Researcher: The target is dihydrofolate reductase from Piscirickettsia.

Target sequence: MRVSMIAALANNRVIGKDNDLVWHLPDDFKWFVLQTKYKPIIMGRRSFESINSKPLPDRRNIIVSSTLAPGSGFEVVKNITDALNLVADEPEVMITGGEGIYTACLPLADRLYLTLVDAEVAGDTYFPKWDHLQWQQTELNYHPIDDKHQYAYRIVILDRIR

Starting binder: GKKEKTLTIKYEDENGEENEVEVSAKTSDKNLDKDLLKKAAKVLDENGVDAKEDAEDYEEIIDSVDEVELVIRYLLKSKLGSKKPKIVLSN

The two are predicted to dock like this:
């Protein structure tokens, strides 16, 4: 199984503020929807709360929490190991955040799908530094500023070299 | 009722005031998901939430009514900073 992480981060690695979005980037959101659809996703409780505790449709939603009660359309596990064991037969699993989950999963990650937003924004949650590990980078896309996008961004794929 | 699927959207605008919009389409509609999204985006746009063009990009990639809620929630949160939009699908 490929363990993949997907995130959008600013130049200062901010991914959020007050458990919420820090930009409006509709084409990046479209990319996120397309890239995660029909794959299992793993997220922390706070990330699940940031989407109003509503499971993303067309995906197996696995929430890592010691306190979240069971509910419809998602599964709760107490740790990352149990989350990965639940989906071990899948070809790929997508780690969707937040900071604590990214940090815990980075050593296990085979691939990073990163949207590098050309912005400096204030925030309180961060994507972990990854440059102490070995990666092969492929640039997929560059998106300029336009009428719908206040920041330019690029999408890169980082494949782990072991 | 059972003949129509209704999307009810409650959200706070930039001034902190509560707004409510409602759109419906027939359950027999072969493009129910796309038609609900289009109608919702149009009404939100008429209410000053510049959502119409953004929603058009998602019409091509959604394939379920549940994804309409996902898209509308994203647009309300990212454009308005609306903290807890309430979106309900009903028959």
């Amino acid at each position: 199984m490929r363990v993949s992480m997907i995130a959008a981060l600013a130049n200062n690695r901010v991914i959020g503020k007050d458990n919420d979005l820090v930009w409006h980037l509709p084409d990046d959101f479209k990319w996120f929807v397309l890239q995660t659809k029909y794959k299992p996703i793993i997220m922390g409780r706070r990330s699940f709360e940031s989407i109003n505790s509503k499971p993303l449709p067309d995906r197996r939603n696995i929430i890592v929490s010691s306190t979240l009660a069971p509910g419809s359309g998602f599964e709760v596990v107490k740790n990352i190991t149990d989350a990965l064991n639940l989906v071990a037969d899948e070809p790929e699993v997508m780690i969707t955040g937040g900071e604590g989950i990214y940090t815990a999963c980075l050593p296990l990650a085979d691939r990073l799908y990163l949207t590098l937003v050309d912005a400096e924004v204030a925030g309180d949650t961060y994507f972990p530094k990854w440059d102490h590990l070995q990666w092969q980078q492929t640039e997929l896309n560059y998106h300029p500023i336009d009428d719908k996008h206040q920041y330019a961004y690029r999408i890169v794929i980082l494949d782990r070299i072991r | 009722g059972k003949k129509e699927k209704t999307l009810t959207i409650k959200y706070e605008d930039e001034n902190g005031e509560e707004n409510e919009v409602e759109v419906s389409a027939k359950t027999s509609d072969k493009n129910l998901d796309k038609d609900l999204l289009k109608k919702a985006a149009k009404v939100l746009d008429e209410n000053g939430v510049d959502a119409k063009e953004d929603a058009e990009d998602y019409e091509e990639i959604i394939d379920s009514v549940d994804e309409v809620e996902l898209v509308i929630r994203y647009l309300l949160k990212s454009k308005l900073g609306s903290k807890k939009p309430k979106i309900v699908l009903s028959n």

All structures and binding effects discussed here are computed predictions, not laboratory measurements.

The first mutant changes binder aspartate 66 to threonine. In helix 3, the aspartate rests against target Pro57. What happens?

Modeller: The mutation is predicted to weaken binding greatly, so the starting design remains our template. The mutant cannot be placed reliably on the target, which leaves no contacts to explain the loss.

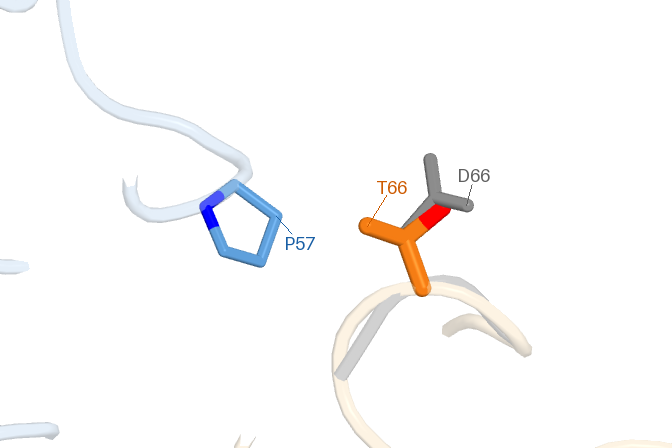
Aspartate 66 to threonine near target Pro57, with the mutant overlaid on the earlier pose, the old side chain gray, the new one orange and target residues blue. The close-ups each come from a single predicted structure, whose polar contacts are dashed; only those that persist from model to model count as bonds in the text.

Researcher: What about leucine 70 to histidine? This helix 3 leucine touches target Phe29 and Pro57.

Modeller: It is a better predicted binder and becomes the template. His70 lies against target Ile51, Lys54 and Leu56 and hydrogen bonds to the backbone of Pro55. A ring with polar nitrogens probably suits this mix of nonpolar side chains and exposed backbone.

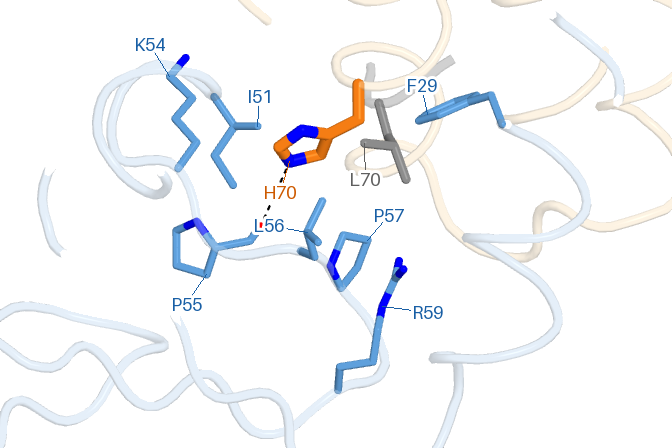
Leucine 70 to histidine, with target Phe29, Ile51 and Lys54 through Pro57.

Researcher: Suppose we pair glutamate 69 to valine with histidine 70 to leucine. Glu69 forms a salt bridge with target Lys54, beside the loop contacts of His70.

Modeller: The calculation disfavors the pair, and the template stands. Val69 makes no lasting contact, while Leu70 touches target Phe29, Leu56 and Pro57 without the hydrogen bond. Either lost polar interaction could contribute.

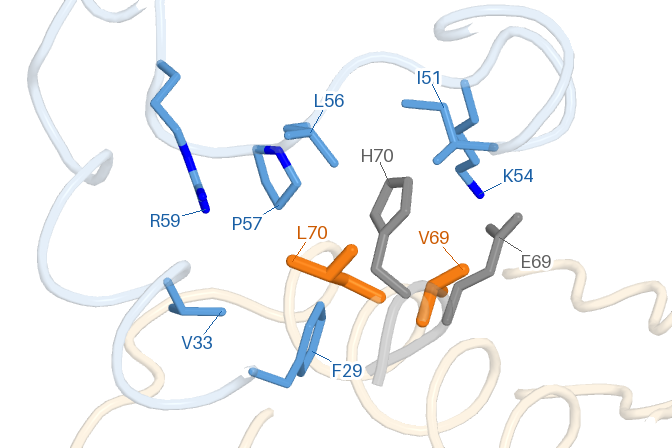
Glutamate 69 to valine and histidine 70 to leucine, with target Phe29, Lys54, Leu56 and Pro57.

Researcher: And glutamate 67 to methionine, also in helix 3? The glutamate touches target Pro57 and pairs with Arg59, close to the target's negatively charged Asp58.

Modeller: That is expected to enhance affinity, and we carry it forward. Met67 nestles against target Val33 and Pro57. Elsewhere, three hydrogen bonds disappear and binder Glu60 gains a salt bridge to target Lys30. Better nonpolar contact and less charge repulsion plausibly outweigh the losses.

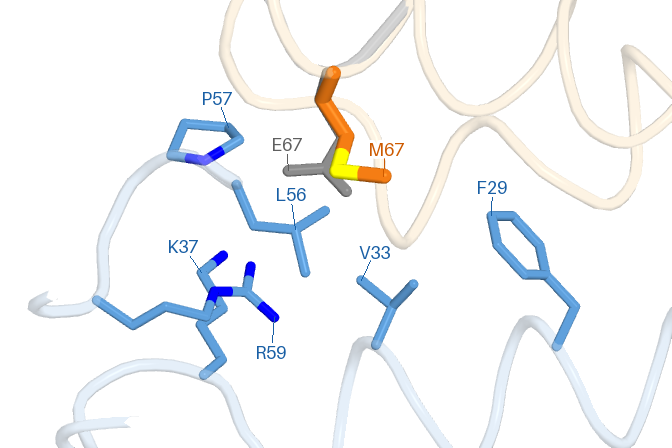
Glutamate 67 to methionine, with target Val33, Pro57 and Arg59.

Researcher: Further along that helix, take lysine 77 to threonine with serine 78 to tyrosine. Lys77 pairs with target Asp20 and hydrogen bonds to the target's Ser50 backbone. Ser78 hydrogen bonds to target His24.

Modeller: This mutant is a poorer predicted binder, so neither mutation stays. Thr77 only grazes target His24, and Tyr78 leans on it without a hydrogen bond. Losing those polar links is the likely cost, though the two effects cannot be separated.

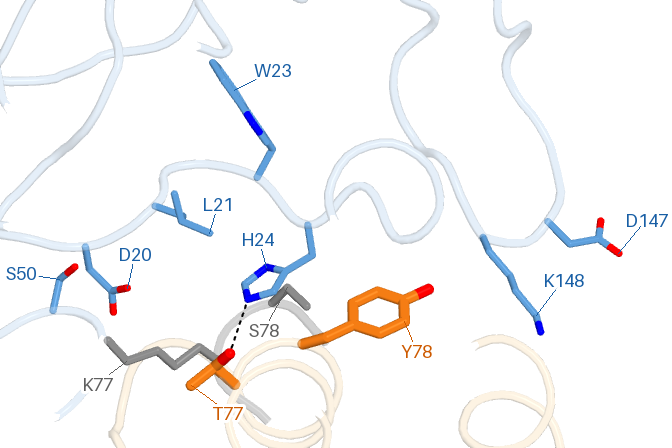
Lysine 77 to threonine and serine 78 to tyrosine, with target Asp20, His24 and Ser50.

Researcher: How does tyrosine 74 to phenylalanine fare? From helix 3, the tyrosine contacts target Leu21, Leu25, Pro26 and Phe29, and hydrogen bonds to the Leu25 backbone.

Modeller: The mutant is less likely to bind, by the model, and we keep Tyr74. Phenylalanine covers much of the same patch but lacks the hydroxyl, suggesting that the bond to the target backbone matters.

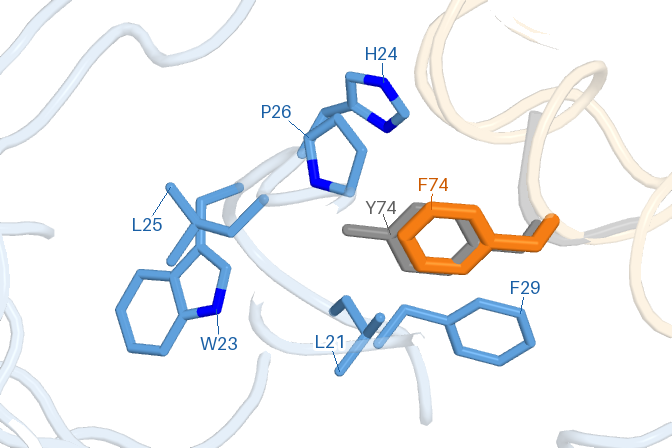
Tyrosine 74 to phenylalanine, with target Leu21, Leu25, Pro26 and Phe29.

Researcher: What of histidine 70 to tyrosine? In this template, the histidine touches target Ile51, Lys54 and Leu56, with hydrogen bonds to the Lys54 and Pro55 backbone.

Modeller: It is expected to reduce affinity, so His70 remains. Tyrosine reaches target Phe29, Val33, Ile51 and Leu56 but makes neither hydrogen bond. As with leucine, nonpolar contact apparently cannot replace histidine's hold on the backbone.

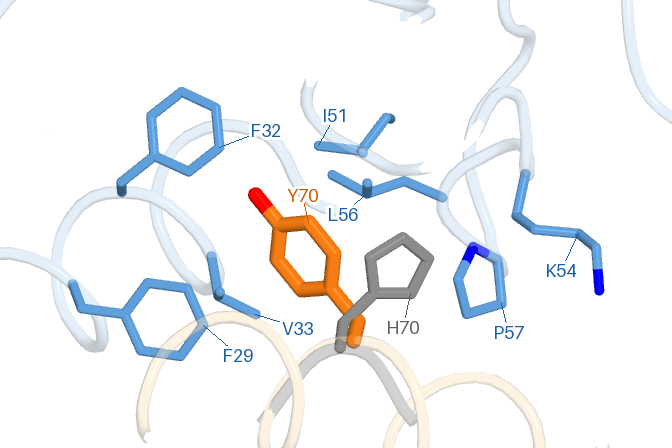
Histidine 70 to tyrosine, with target Phe29, Val33, Ile51, Lys54 and Leu56.

Researcher: In helix 2, consider aspartate 54 to glutamine. The aspartate only brushes target His24 and Lys148.

Modeller: Predicted binding is about the same, and the template keeps Asp54. Glutamine reaches target His24 and hydrogen bonds to it, but restraining a longer, flexible side chain may offset that gain.

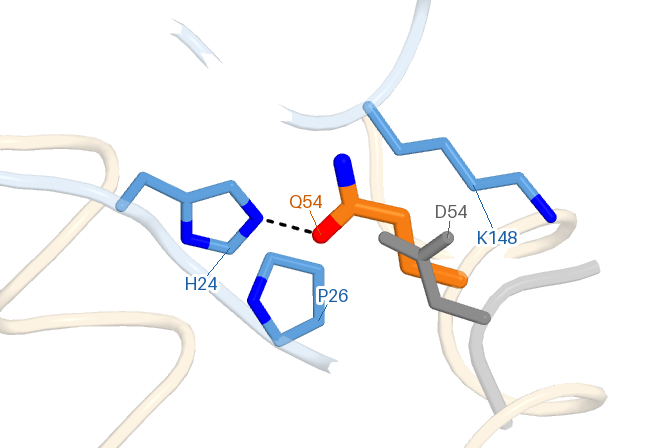
Aspartate 54 to glutamine, with target His24, Pro26 and Lys148.

Researcher: What happens with arginine 73 to phenylalanine plus leucine 75 to isoleucine, in helix 3? Arg73 lies against target Ile51 and Asn52, while Leu75 hardly reaches target His24.

Modeller: Together they are predicted to strengthen binding, and both enter the template. Phe73 keeps the same two partners, and Ile75 has no persistent target contact. Removing a positive charge near target Lys54 may help, but neither mutation can be credited alone.

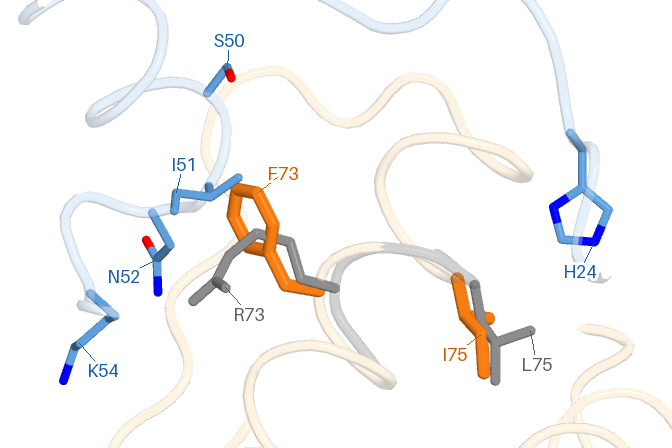
Arginine 73 to phenylalanine and leucine 75 to isoleucine, with target His24, Ile51, Asn52 and Lys54.

Researcher: And glutamate 60 to tryptophan? This is the helix 2 glutamate that pairs with target Lys30.

Modeller: The calculation strongly disfavors it, so Glu60 stays. Tryptophan finds no stable partner on the target, and binder Ile61 loses contact with target Phe29. Earlier templates lacked the salt bridge too, so the bulky ring may be the larger problem, perhaps unsettling how the helix sits.

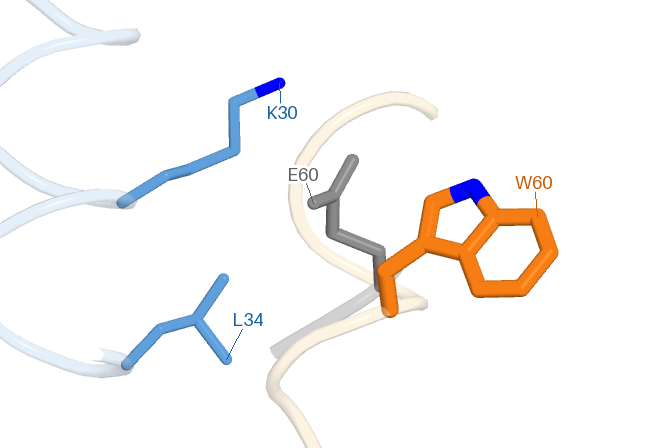
Glutamate 60 to tryptophan, with target Lys30 and Leu34.

Researcher: How about phenylalanine 73 to leucine, where the ring meets target Ile51 and Asn52?

Modeller: This mutant is more likely to bind, by the model, and becomes the template. Leucine retains both contacts. Binder Lys77 regains a hydrogen bond to the target's Ser50 backbone, and binder Lys83 pairs with target Asp18. A smaller nonpolar side chain may let these neighbours settle more closely.

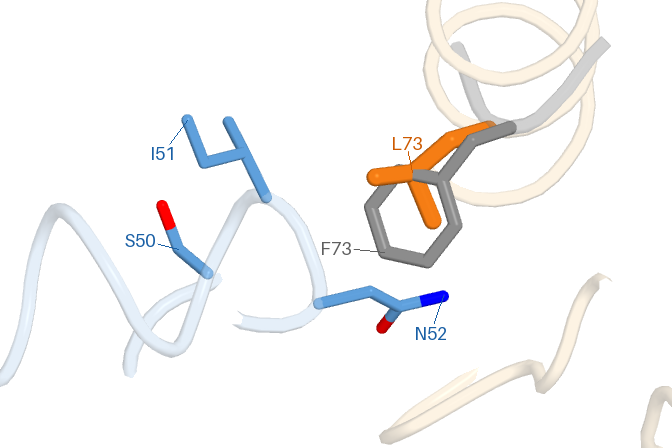
Phenylalanine 73 to leucine, with target Ser50, Ile51 and Asn52.

Researcher: What does asparagine 91 to glutamine do? This residue ends the binder chain and has no regular contact with the target.

Modeller: Expected affinity is essentially unchanged, and the mutation is set aside. Glutamine does not engage the target either, consistent with a conservative swap outside the interface.

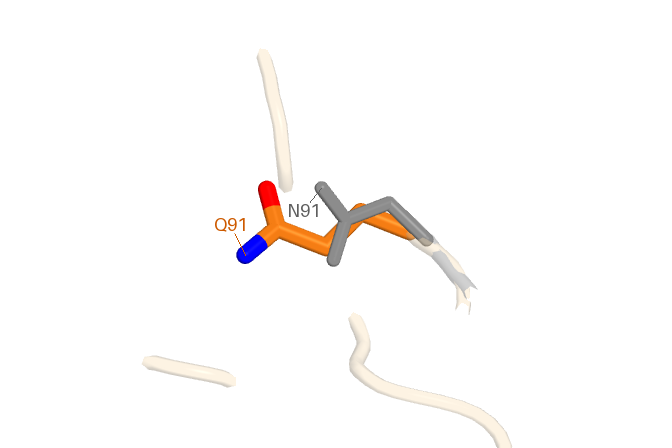
Asparagine 91 to glutamine, with no target residue near enough to show.

Researcher: And lysine 79 to leucine? The lysine, in helix 3, rests on target His24.

Modeller: That gives a far poorer predicted binder, so we retain Lys79. Leucine loses the contact, and binder Asp57, Asp66 and Lys83 lose interactions with target Lys30, Pro57 and Asp18, respectively. Such scattered losses suggest a shift of the whole binder, though its cause is unclear.

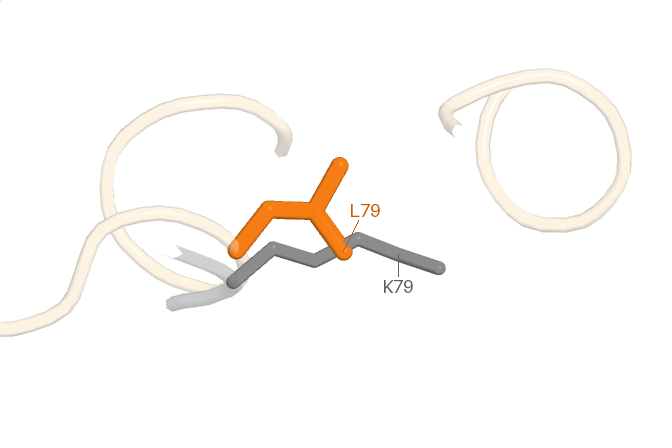
Lysine 79 to leucine, with the old binder overlaid on the new pose and no target residue near enough to show.

Researcher: Take glutamate 60 to aspartate. The glutamate still lies against target Lys30 and forms its salt bridge.

Modeller: The calculation finds little difference, and the template is unchanged. The shorter aspartate loses that bridge and just skims target Leu34, while binder Lys52 and Glu53 pick up target contacts. The bridge therefore seems dispensable or replaceable, which supports bulk as the trouble with tryptophan.

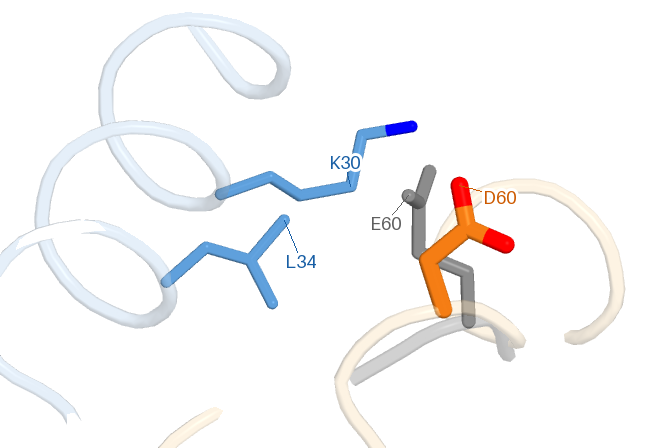
Glutamate 60 to aspartate, with target Lys30 and Leu34.

Researcher: What about serine 82 to isoleucine? This loop serine makes only glancing contact with target Asp20.

Modeller: Modelled binding stays roughly level, so Ser82 remains. Isoleucine has no consistent target partner, and its added nonpolar surface probably goes unused.

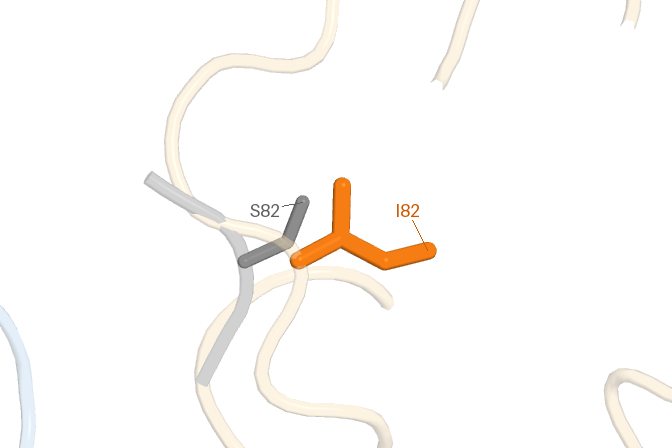
Serine 82 to isoleucine, with no target residue close enough to draw.

Researcher: And aspartate 35 to valine, in helix 1, where the aspartate makes no sustained target contact?

Modeller: It is neither favored nor disfavored by the calculation, and is not adopted. Valine also stays off the interface, which probably explains why removing the charge matters so little.

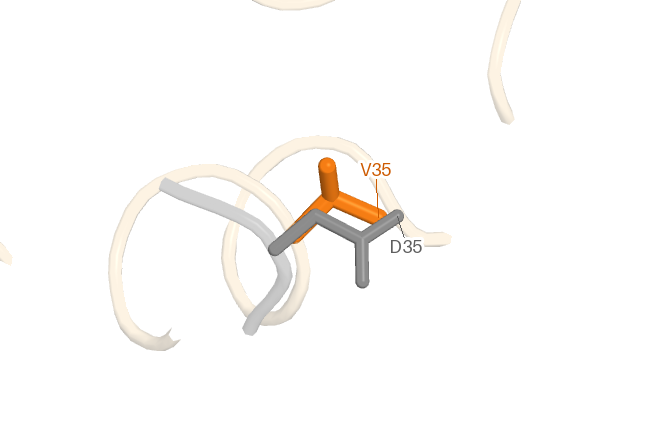
Aspartate 35 to valine, with no target residue within drawing range.

Researcher: Which design comes out best overall?

Modeller: The template carrying glutamate 67 to methionine, leucine 70 to histidine, arginine 73 to leucine and leucine 75 to isoleucine. It is a far better predicted binder than the starting design, and its interface is modelled with confidence.

Final binder: GKKEKTLTIKYEDENGEENEVEVSAKTSDKNLDKDLLKKAAKVLDENGVDAKEDAEDYEEIIDSVDMVEHVILYILKSKLGSKKPKIVLSN

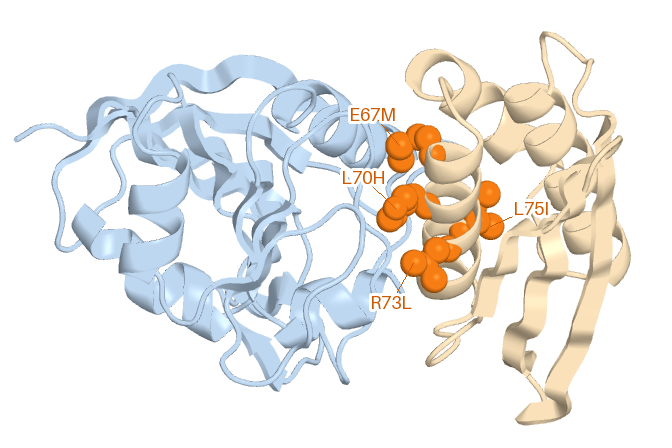
The final complex, with the target pale blue, the binder pale orange and side chains that differ from the start as orange spheres.

Researcher: So what does this target want from a binder?

Modeller: The predictions favor nonpolar contact combined with hydrogen bonds to the target backbone. On binder helix 3, that means methionine at 67 against target Val33 and Pro57, histidine at 70 bonding to target Lys54 and Pro55, and tyrosine at 74 bonding to target Leu25. At 73, they prefer a moderately sized nonpolar residue beside target Ile51.

From helix 2, binder Tyr58 and Ile61 cover the area around target Phe29, although neither is varied here. Around this core, the favored design keeps binder Glu69 and Lys77 paired with target Lys54 and Asp20, and binder Ser78 bonded to target His24, but the evidence for these comes from double mutants.

The predictions argue against trading the hydrogen bonds at binder positions 70 and 74 for nonpolar contact alone, and strongly against threonine at 66, tryptophan at 60 and leucine at 79. The swaps at 35, 82 and 91, away from the main contacts, offer no predicted gain.